The binder, an antibody Fv, covered two adjoining surfaces of a bacterial DNA repair protein. Its light chain lay across histidine-rich strands and an acidic loop, while its heavy chain mainly met a helix bearing both carboxylates and hydrophobic side chains. All structures and binding effects described here were computed, and none was measured.

Target sequence: MTQVLSYKNYSAIFHFDAEDHIFVGHLAGITDIVSFHGESRVELIQAFEDAVDGYIELSEKHGVKPQKPYSGR

Starting Fv: VH: EVQLVQSGAEVKKPGASVKVSCKASGYTFTDYSMHWVRQAPGQGLEWIGGINPRYGRPFYRRKFQGRVTMTADTSTSTVYMELSSLRSEDTAVYYCARGLGPFIKSLGYWGQGTLVTVSS VL: DVQVTQSPSSLSASVGDRVTITCRSSQSIDEDRPYDTISWYLHKPGKAPQLLIYEDSKRASGVPDRFSGSGSGTDFTLTISSLQPEDFATYYCQQHRYPIRTFGQGTKVEIK

Folding the sequences together gives this model.
């Protein structure tokens, strides 16, 4: 089951995990594994935006171009 | 060189709290998550939780929810784990551990461990 | 929490033996998603755990090539192709597909 978030041209899919009672999500359309979570939708959206910002910043800081969604790996 | 140096051993009575520190050096503190793992005598490893020091946002195993607090102090590059309402079964060696890379979940770097003893 | 169970809980082996340890998760893994699901660790008394395998099958820096990881879905395996004297230790898998992580109960590898 999939719901979609968007920020700075990144998309994410997420679901509620009943076992851990937490929302979990990951960035879609890239091969790097970038995940995030939150106990509420508000926290999840903030965590998603933080994950995107961190992915871009840390990829560039470590000399790696951040992948763009669905453009190849 | 990545180093994680933990605070010294603690002896506590049941019902008390303990706060263990983990001082990081040799890398950019805010680029990596920090995790806490314990091992009680005769038992296996147990993950307690972690924190993202960039945002100060902790996440805990449900078993510890309500008893554990993790914080990060970016000015000293130090993570803290506080465990309250201590019981004898909380006697363990507590380790801090950092992810292998900014986007790698596996725990590649470990502190030396801190023995916490809970006894009456 | 997703639970993982190691098998066996302990074993005795001789230097040079092939050793296989399995780690089984309590929940099915969705194969259509990009995953970093399982890590393997070595732990000796009085020392911090040491990472052996990350991202299911990759060896950490400095880990000898006699160690290999494999598996998918619910079943993952650590193999030591030719056991050495320094490999007598307790081995743990950790699942970390979601933010909540769990270790297996451990597998103690003892000298025969």
């Amino acid at each position: 089951m999939t719901q979609v978030l968007s920020y700075k041209n990144y998309s994410a899919i997420f679901h509620f995990d009943a076992e851990d009672h937490i929302f979990v999500g990951h960035l879609a359309g890239i091969t790097d594994i970038v995940s995030f979570h939150g106990e509420s939708r508000v926290e999840l959206i903030q965590a998603f935006e933080d994950a995107v910002d961190g992915y871009i910043e840390l990829s560039e800081k470590h000399g790696v171009k951040p992948q763009k969604p669905y453009s190849g790996r | 060189e990545v180093q994680l140096v933990q605070s010294g051993a603690e002896v506590k009575k049941p019902g008390a709290s303990v706060k263990v520190s983990c001082k990081a050096s040799g890398y950019t503190f805010t680029d990596y998550s920090m995790h806490w793992v314990r091992q009680a005598p005769g038992q296996g490893l147990e993950w307690i939780g972690g924190i993202n020091p960039r945002y100060g946002r902790p996440f805990y195993r449900r078993k510890f929810q309500g008893r554990v607090t993790m914080t990060a102090d970016t000015s000293t590059s130090t993570v803290y784990m506080e465990l309250s309402s201590l019981r004898s079964e909380d006697t363990a060696v507590y380790y801090c551990a950092r992810g292998l890379g900014p986007f790698i979940k596996s725990l590649g770097y470990w502190g030396q461990g801190t023995l916490v003893t809970v006894s009456s | 929490d997703v639970q993982v169970t190691q098998s066996p809980s302990s074993l005795s082996a001789s230097v040079g033996d092939r050793v296989t340890i399995t780690c089984r998760s309590s929940q099915s893994i969705d194969e259509d998603r990009p995953y970093d699901t399982i890590s393997w660790y070595l732990h000796k008394p009085g020392k911090a755990p040491q990472l052996l395998i990350y991202e299911d099958s990759k060896r950490a820096s400095g880990v000898p090539d006699r160690f290999s990881g494999s598996g998918s879905g619910t079943d993952f395996t650590l193999t030591i192709s030719s056991l050495q004297p320094e490999d007598f230790a307790t081995y743990y898998c950790q699942q970390h597909r979601y933010p909540i992580r769990t270790f297996g109960q451990g597998t103690k590898v003892e000298i025969k």

Binder residues carry the prefix H: for the heavy chain or L: for the light chain, and target residues have no prefix. Numbering is sequential along each chain and follows no antibody scheme. Each variant was made from, and compared with, the parent sequence, meaning the best design up to that point.

The first variant combined H:R54K and H:Y55K in CDR-H2 and was predicted to be neutral. H:K54 kept the arginine's salt bridge with E57. H:K55 still lay against D50, trading the tyrosine's hydrogen bond to its backbone for a salt bridge. Lysine appeared to suit this acidic helix, although the extra positive charge brought no net advantage.

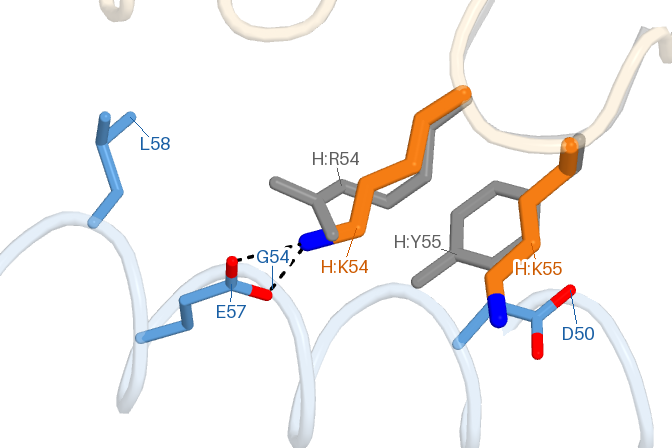
H:Y55K and H:R54K beside D50 and E57, with old side chains in gray, new ones in orange and target residues in blue. The close-ups each come from a single predicted structure, whose polar contacts are dashed; some don't hold up in repeat predictions, and the text doesn't count them.

With H:P102S in CDR-H3 and L:R33S in CDR-L1, the modelled interaction stayed about the same. H:P102 had rested on H62, whereas the serine only grazed L58, and H26 lost its contacts with both L:R33 and L:P34. Gains elsewhere may have compensated, as H:F103 reached D32 and V34 and L:R97 formed a salt bridge with D17.

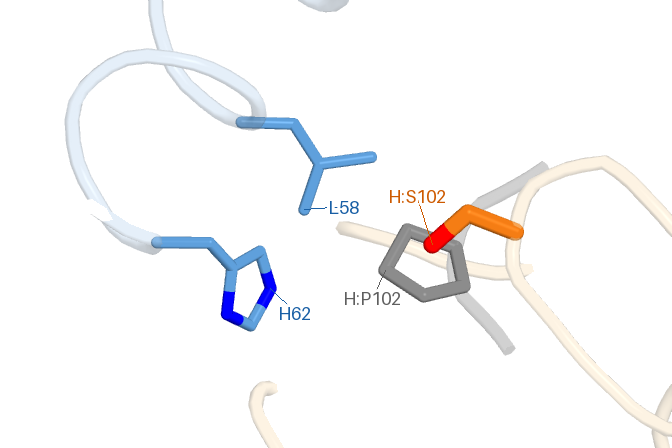
H:P102S with target residues L58 and H62.

Pairing L:Y35G in CDR-L1 with L:I100V in CDR-L3 gave a comparable predicted binder. The tyrosine had only brushed I33, as did the glycine, so in this parent the ring probably had little to lose. L:V100 settled more closely against D20 than the isoleucine had, while L:Q27 lost its hydrogen bond to E19.

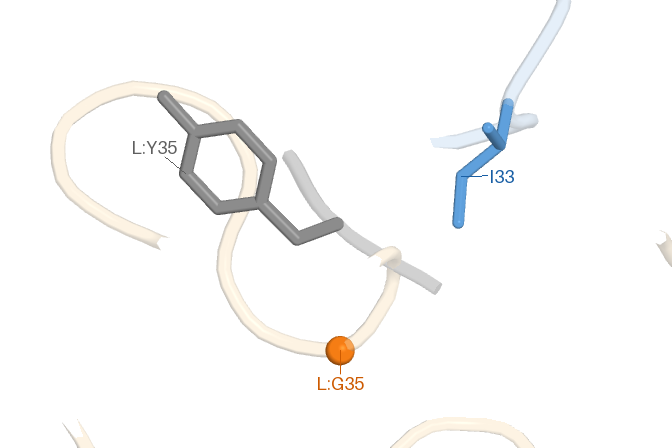
L:Y35G next to target residue I33.

The substitutions H:Y55N and L:R33I were together predicted to be neutral. Where the tyrosine had packed against D50 and bonded to its backbone, the shorter asparagine hardly reached it, and L:I33 gave up the arginine's contact with H26. New packing of H:R54 on G54, and of H:F103 on D32 and V34, may have offset these losses.

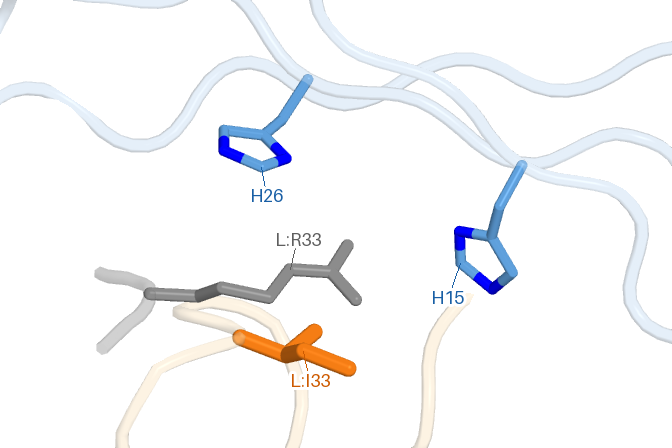
L:R33I with target histidines H15 and H26.

When H:F103Y, L:D36Y and L:Y98F were introduced together, the modelled interaction got stronger. In CDR-H3, H:Y103 retained the phenylalanine's packing on Y55 and L58 and added V34. In CDR-L3, L:Y98 had rested on V24 alone, but L:F98 also spread over S35, F36 and H37. L:Y36, in CDR-L1, only skimmed D17, although it removed an unengaged carboxylate from a loop facing an acidic target. Nearby, L:R97 paired with D17 and L:D1 no longer sat close to the like charge of D20. Broader aromatic packing and better charge matching were both plausible causes, and no single substitution could take the credit. This variant became the parent sequence.

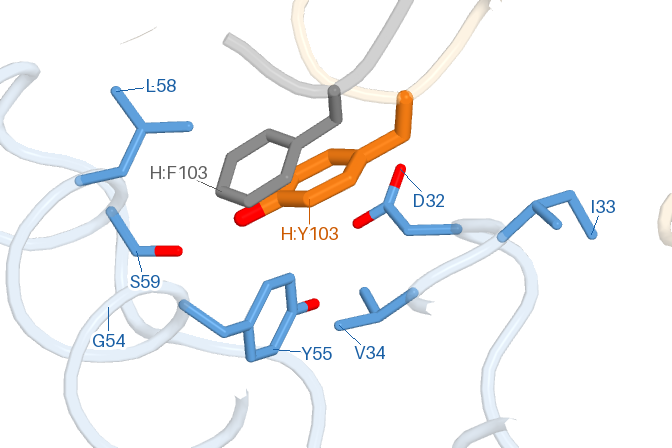
H:F103Y among target residues including V34, Y55 and L58.

The combination of H:F59Y, H:Y103N and L:I100N was predicted to be strongly deleterious. In the parent, these positions had packed on H37, on the V34, Y55 and L58 patch, and on D20, respectively. The variant could not be placed reliably on the target, so its contacts were unknown. All three changes added polarity, and a small amide seemed a poor replacement for a ring on a hydrophobic patch.

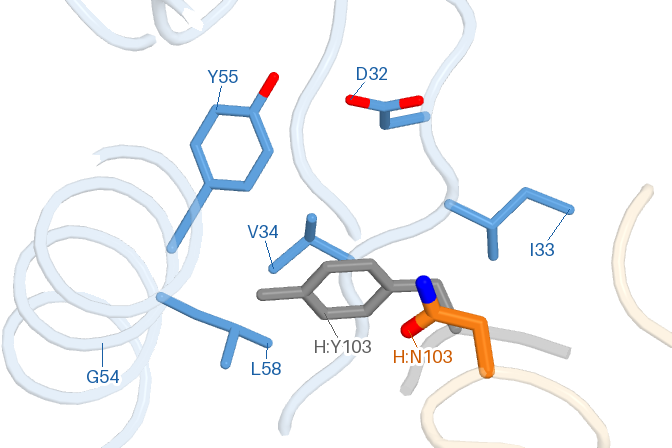
H:Y103N with target residues V34, Y55 and L58.

A variant carrying H:R57G, H:Y103V and L:P34R was a far poorer predicted binder. It removed an arginine that had touched A47 and paired with D50, the ring at H:103, and a proline that had rested on I33. No dependable binding mode emerged. Lost packing may have contributed, as may looser loops after a glycine was added and a proline removed.

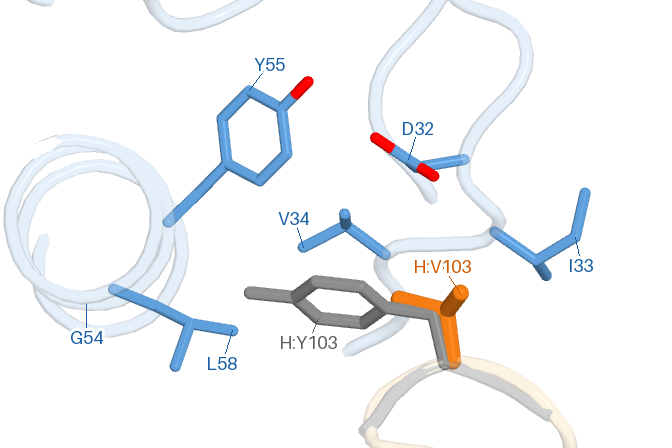
H:Y103V laid onto the parent's pose, near V34, Y55 and L58.

H:K105N with L:F98Y left the modelled interaction essentially unchanged. Neither residue at H:105, in CDR-H3, held a steady contact. The restored L:Y98 kept all of the phenylalanine's strand packing and added a hydrogen bond to H37. Either ring therefore seemed to fit, suggesting that removal of this hydroxyl had not by itself driven the earlier gain.

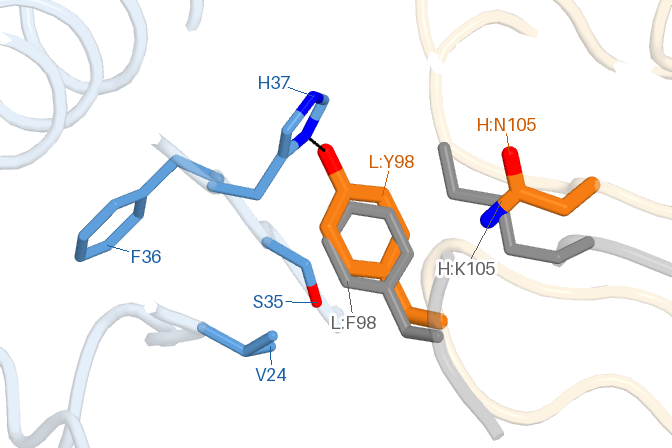
L:F98Y and H:K105N, shown with V24, S35, F36 and H37.

After the CDR-H2 substitutions H:R54N and H:F59V, the modelled interaction got much weaker. The parent had used H:R54 for a salt bridge with E57 and H:F59 to pack on H37, but the variant's position was too uncertain to assign contacts. Asparagine could not supply the charge and valine offered less surface, and this pair did not separate the two effects.

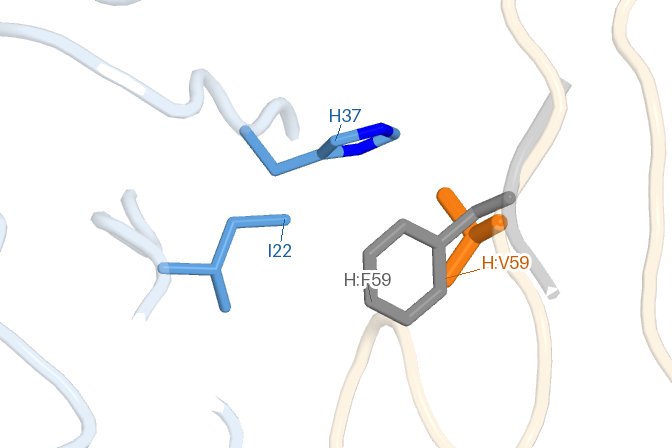
H:F59V beside target residues I22 and H37.

H:P58A in CDR-H2 and L:H96L in CDR-L3 were jointly predicted to be beneficial. Neither position made a steady target contact before or after, so the contacts did not explain the result. An indirect effect on loop shape was possible, since both lay beside residues that did reach the target. Both substitutions were carried into the parent sequence.

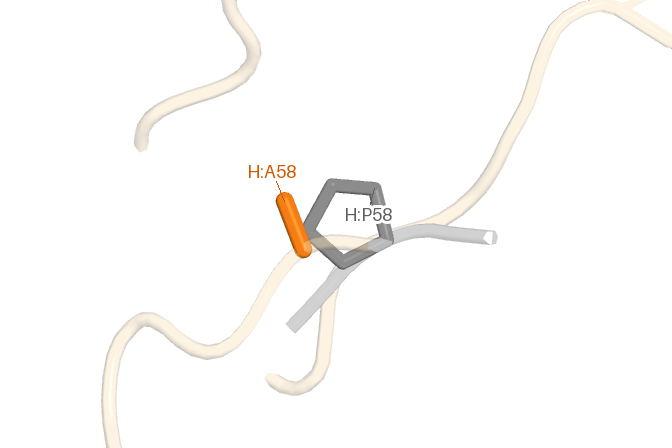
H:P58A, with no target residue near enough to be drawn.

Combining H:Y103I, L:Y35S and L:F98M produced a much poorer predicted binder. H:I103 held on to Y55 but lost V34 and L58, and L:M98 kept only S35 from the phenylalanine's footprint. L:S35 exchanged packing on I33 for a hydrogen bond to the target's S35. With three rings removed at once, the likely cause was reduced coverage of both helix and strands, for which one polar contact was little compensation.

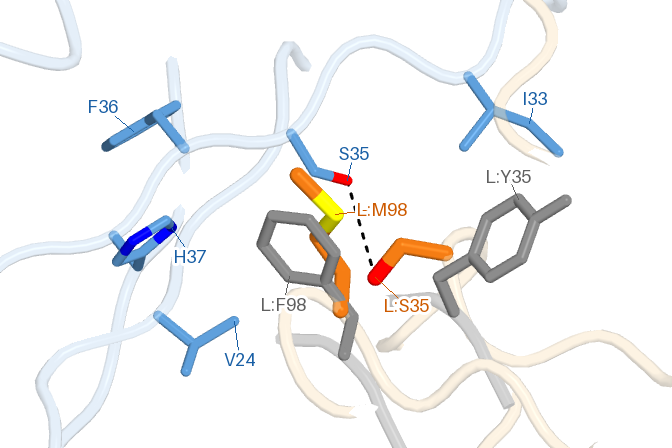
L:F98M and L:Y35S with V24, I33, S35 and H37.

The modelled interaction got weaker with H:Y103F, L:R33L and L:Y36D, two of which restored starting residues. H:F103 covered V34, Y55 and L58 just as the tyrosine had. The visible losses lay in the light chain: L:R33, by now paired with D17, became a leucine that only grazed H15, and L:R97 lost a salt bridge with D20. Neither residue at L:36 made a steady contact, but removing a positive charge while adding a negative one may have suited this acidic region poorly.

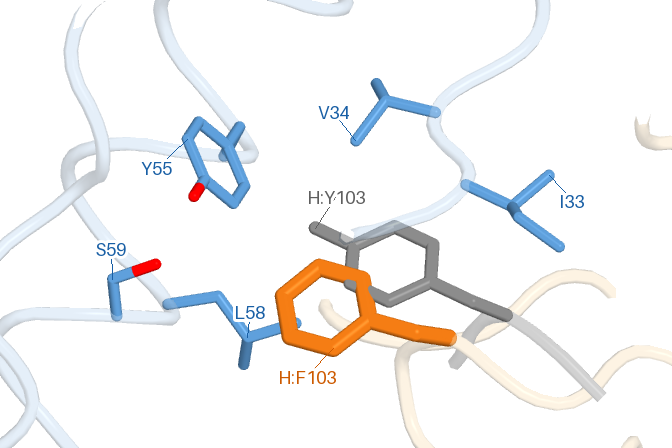
H:Y103F surrounded by I33, V34, Y55, L58 and S59.

H:Y55R together with H:F59V was predicted to be neutral. H:R55 kept the packing on D50 and added a salt bridge, again without a net gain from a cation at this position. H:V59 retained H37 but lost I22. Because the valine was tolerated here, its earlier pairing with H:R54N had more likely suffered from the missing arginine, although the backgrounds differed.

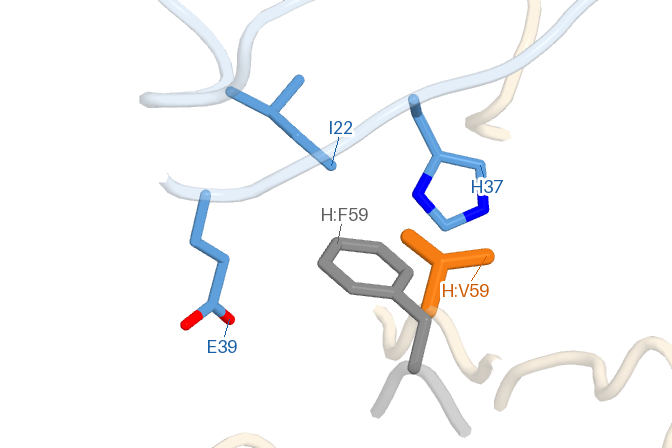
H:F59V with target residues I22, H37 and E39.

The variant with H:Y55N and L:R33L was a better predicted binder. H:N55 stayed against D50 and now hydrogen-bonded to it. H:R54 took over the D50 salt bridge from H:R57, kept E57, and lay along D53 and G54, perhaps because its smaller neighbour left more room. L:L33 gave up the D17 salt bridge for a glancing contact with H15. Each substitution had appeared before in a variant that did not improve, so the benefit seemed to depend on context. The pair entered the parent sequence.

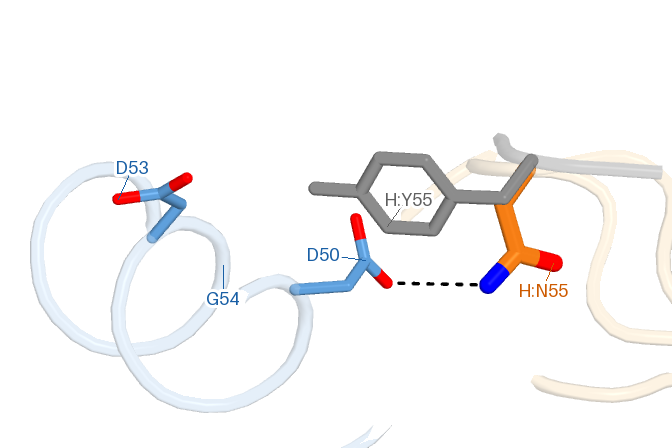
H:Y55N beside D50, D53 and G54.

The conservative substitutions H:R57K and L:I100V made no appreciable difference to the modelled interaction. H:R57 was by then only brushing E43 and A47, and the lysine was similarly peripheral. L:V100 drew back from D20, while H:R62 gained a salt bridge to that residue. Both substituted positions appeared to tolerate a similar side chain.

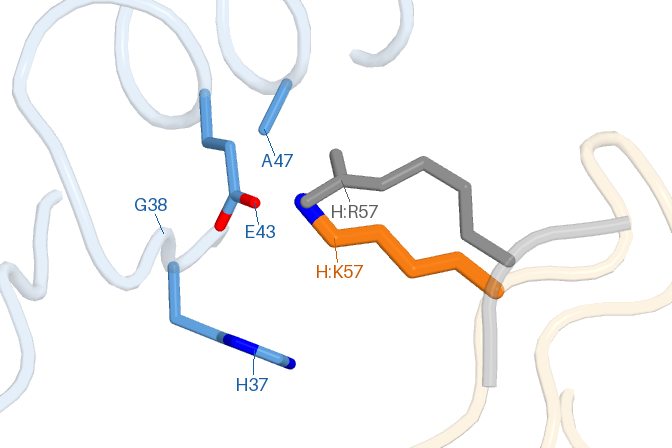
H:R57K near H37, G38, E43 and A47.

Together, H:R54K, L:R97Y and L:P99Y were predicted to be highly deleterious. In the parent, H:R54 had bridged D50 and E57, L:R97 had bridged D17 and D20, and L:P99 had fitted against I22 and H37. The variant yielded no trustworthy arrangement to compare. Lysine at H:54 had been tolerated earlier, which pointed toward the lost charge and added bulk in CDR-L3, but the arginine had since acquired a larger role.

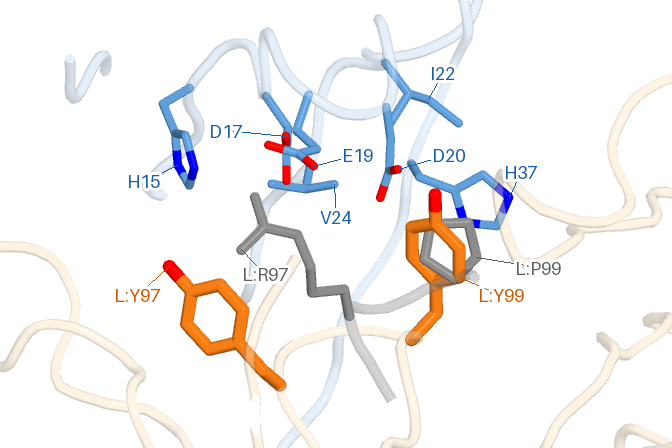
L:P99Y and L:R97Y with D17, D20, I22 and H37.

L:Y36G combined with L:R97S made the modelled interaction weaker. The tyrosine's hydrogen bonds to H15 and D17 disappeared, as did the arginine's salt bridges with D17 and D20, and neither small replacement engaged the target steadily. New backbone hydrogen bonds elsewhere apparently did not make up the difference, suggesting that this acidic edge favored side chains long enough to reach it.

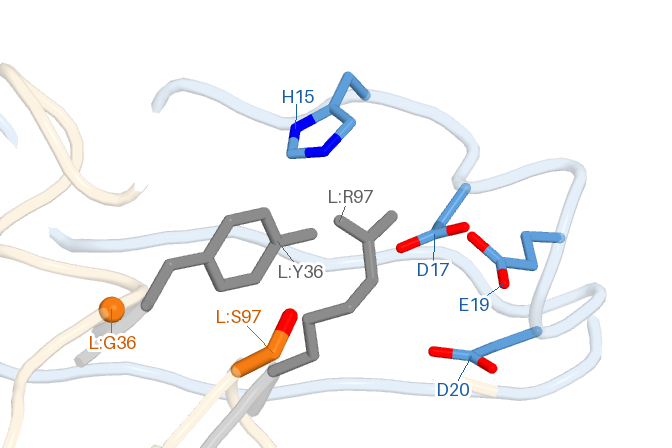
L:R97S and L:Y36G with H15, D17, E19 and D20.

H:R54G, H:N55S and H:P102M gave a far poorer predicted binder. H:G54 and H:S55 both lost touch with the helix, removing the salt bridges to D50 and E57 and the hydrogen bond to D50. H:M102 kept the proline's contact with L58 and added H62, so the losses in CDR-H2 were the more likely explanation.

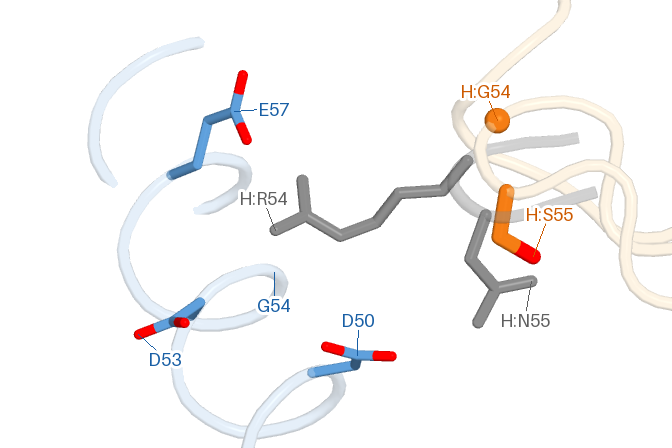
H:R54G and H:N55S with D50, D53, G54 and E57.

The best design overall was the parent sequence carrying H:Y55N, H:P58A, H:F103Y, L:R33L, L:D36Y, L:H96L and L:Y98F. It was a far better predicted binder than the starting Fv, with an interface modelled at moderate confidence.

Final Fv: VH: EVQLVQSGAEVKKPGASVKVSCKASGYTFTDYSMHWVRQAPGQGLEWIGGINPRNGRAFYRRKFQGRVTMTADTSTSTVYMELSSLRSEDTAVYYCARGLGPYIKSLGYWGQGTLVTVSS VL: DVQVTQSPSSLSASVGDRVTITCRSSQSIDEDLPYYTISWYLHKPGKAPQLLIYEDSKRASGVPDRFSGSGSGTDFTLTISSLQPEDFATYYCQQLRFPIRTFGQGTKVEIK

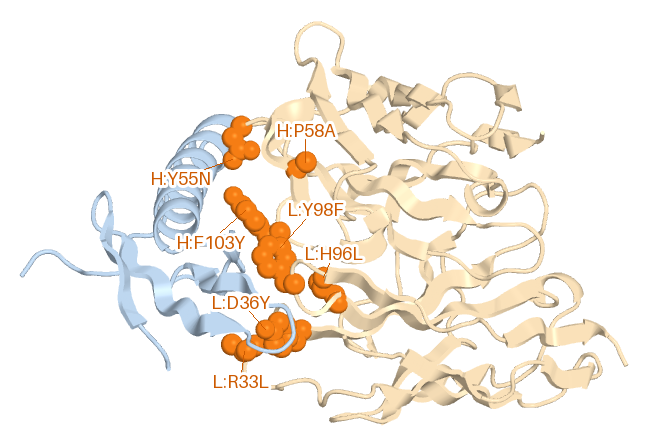
The whole final complex, with the target in pale blue, the binder in pale orange and side chains that differ from the start as orange spheres.

Taken together, the predictions favored aromatic packing flanked by arginines at two acidic sites. On the helix, they favored H:R54 spanning D50 and E57, with a compact hydrogen-bonding neighbour such as H:N55. At the other site, they favored L:R97 paired with D17 and D20, alongside L:Y36 bonded to H15 and D17. Between these, the preferred designs placed a ring at H:103 over V34, Y55 and L58 and another at L:98 over V24 and S35 to H37, with phenylalanine and tyrosine making similar contacts at each. L:Y35, L:P99 and H:F59 completed the packing on the strands, while H:D31 paired with K61.

The predictions were tolerant of conservative changes at H:57 and L:100, and showed no net reward for an extra cation at H:55. They disfavored variants that replaced the ring at H:103 or L:98 with a non-aromatic side chain, removed the positive charge at H:54 or L:97, or returned an acid to L:36. Because every variant carried more than one substitution, these preferences remained inferences from combinations.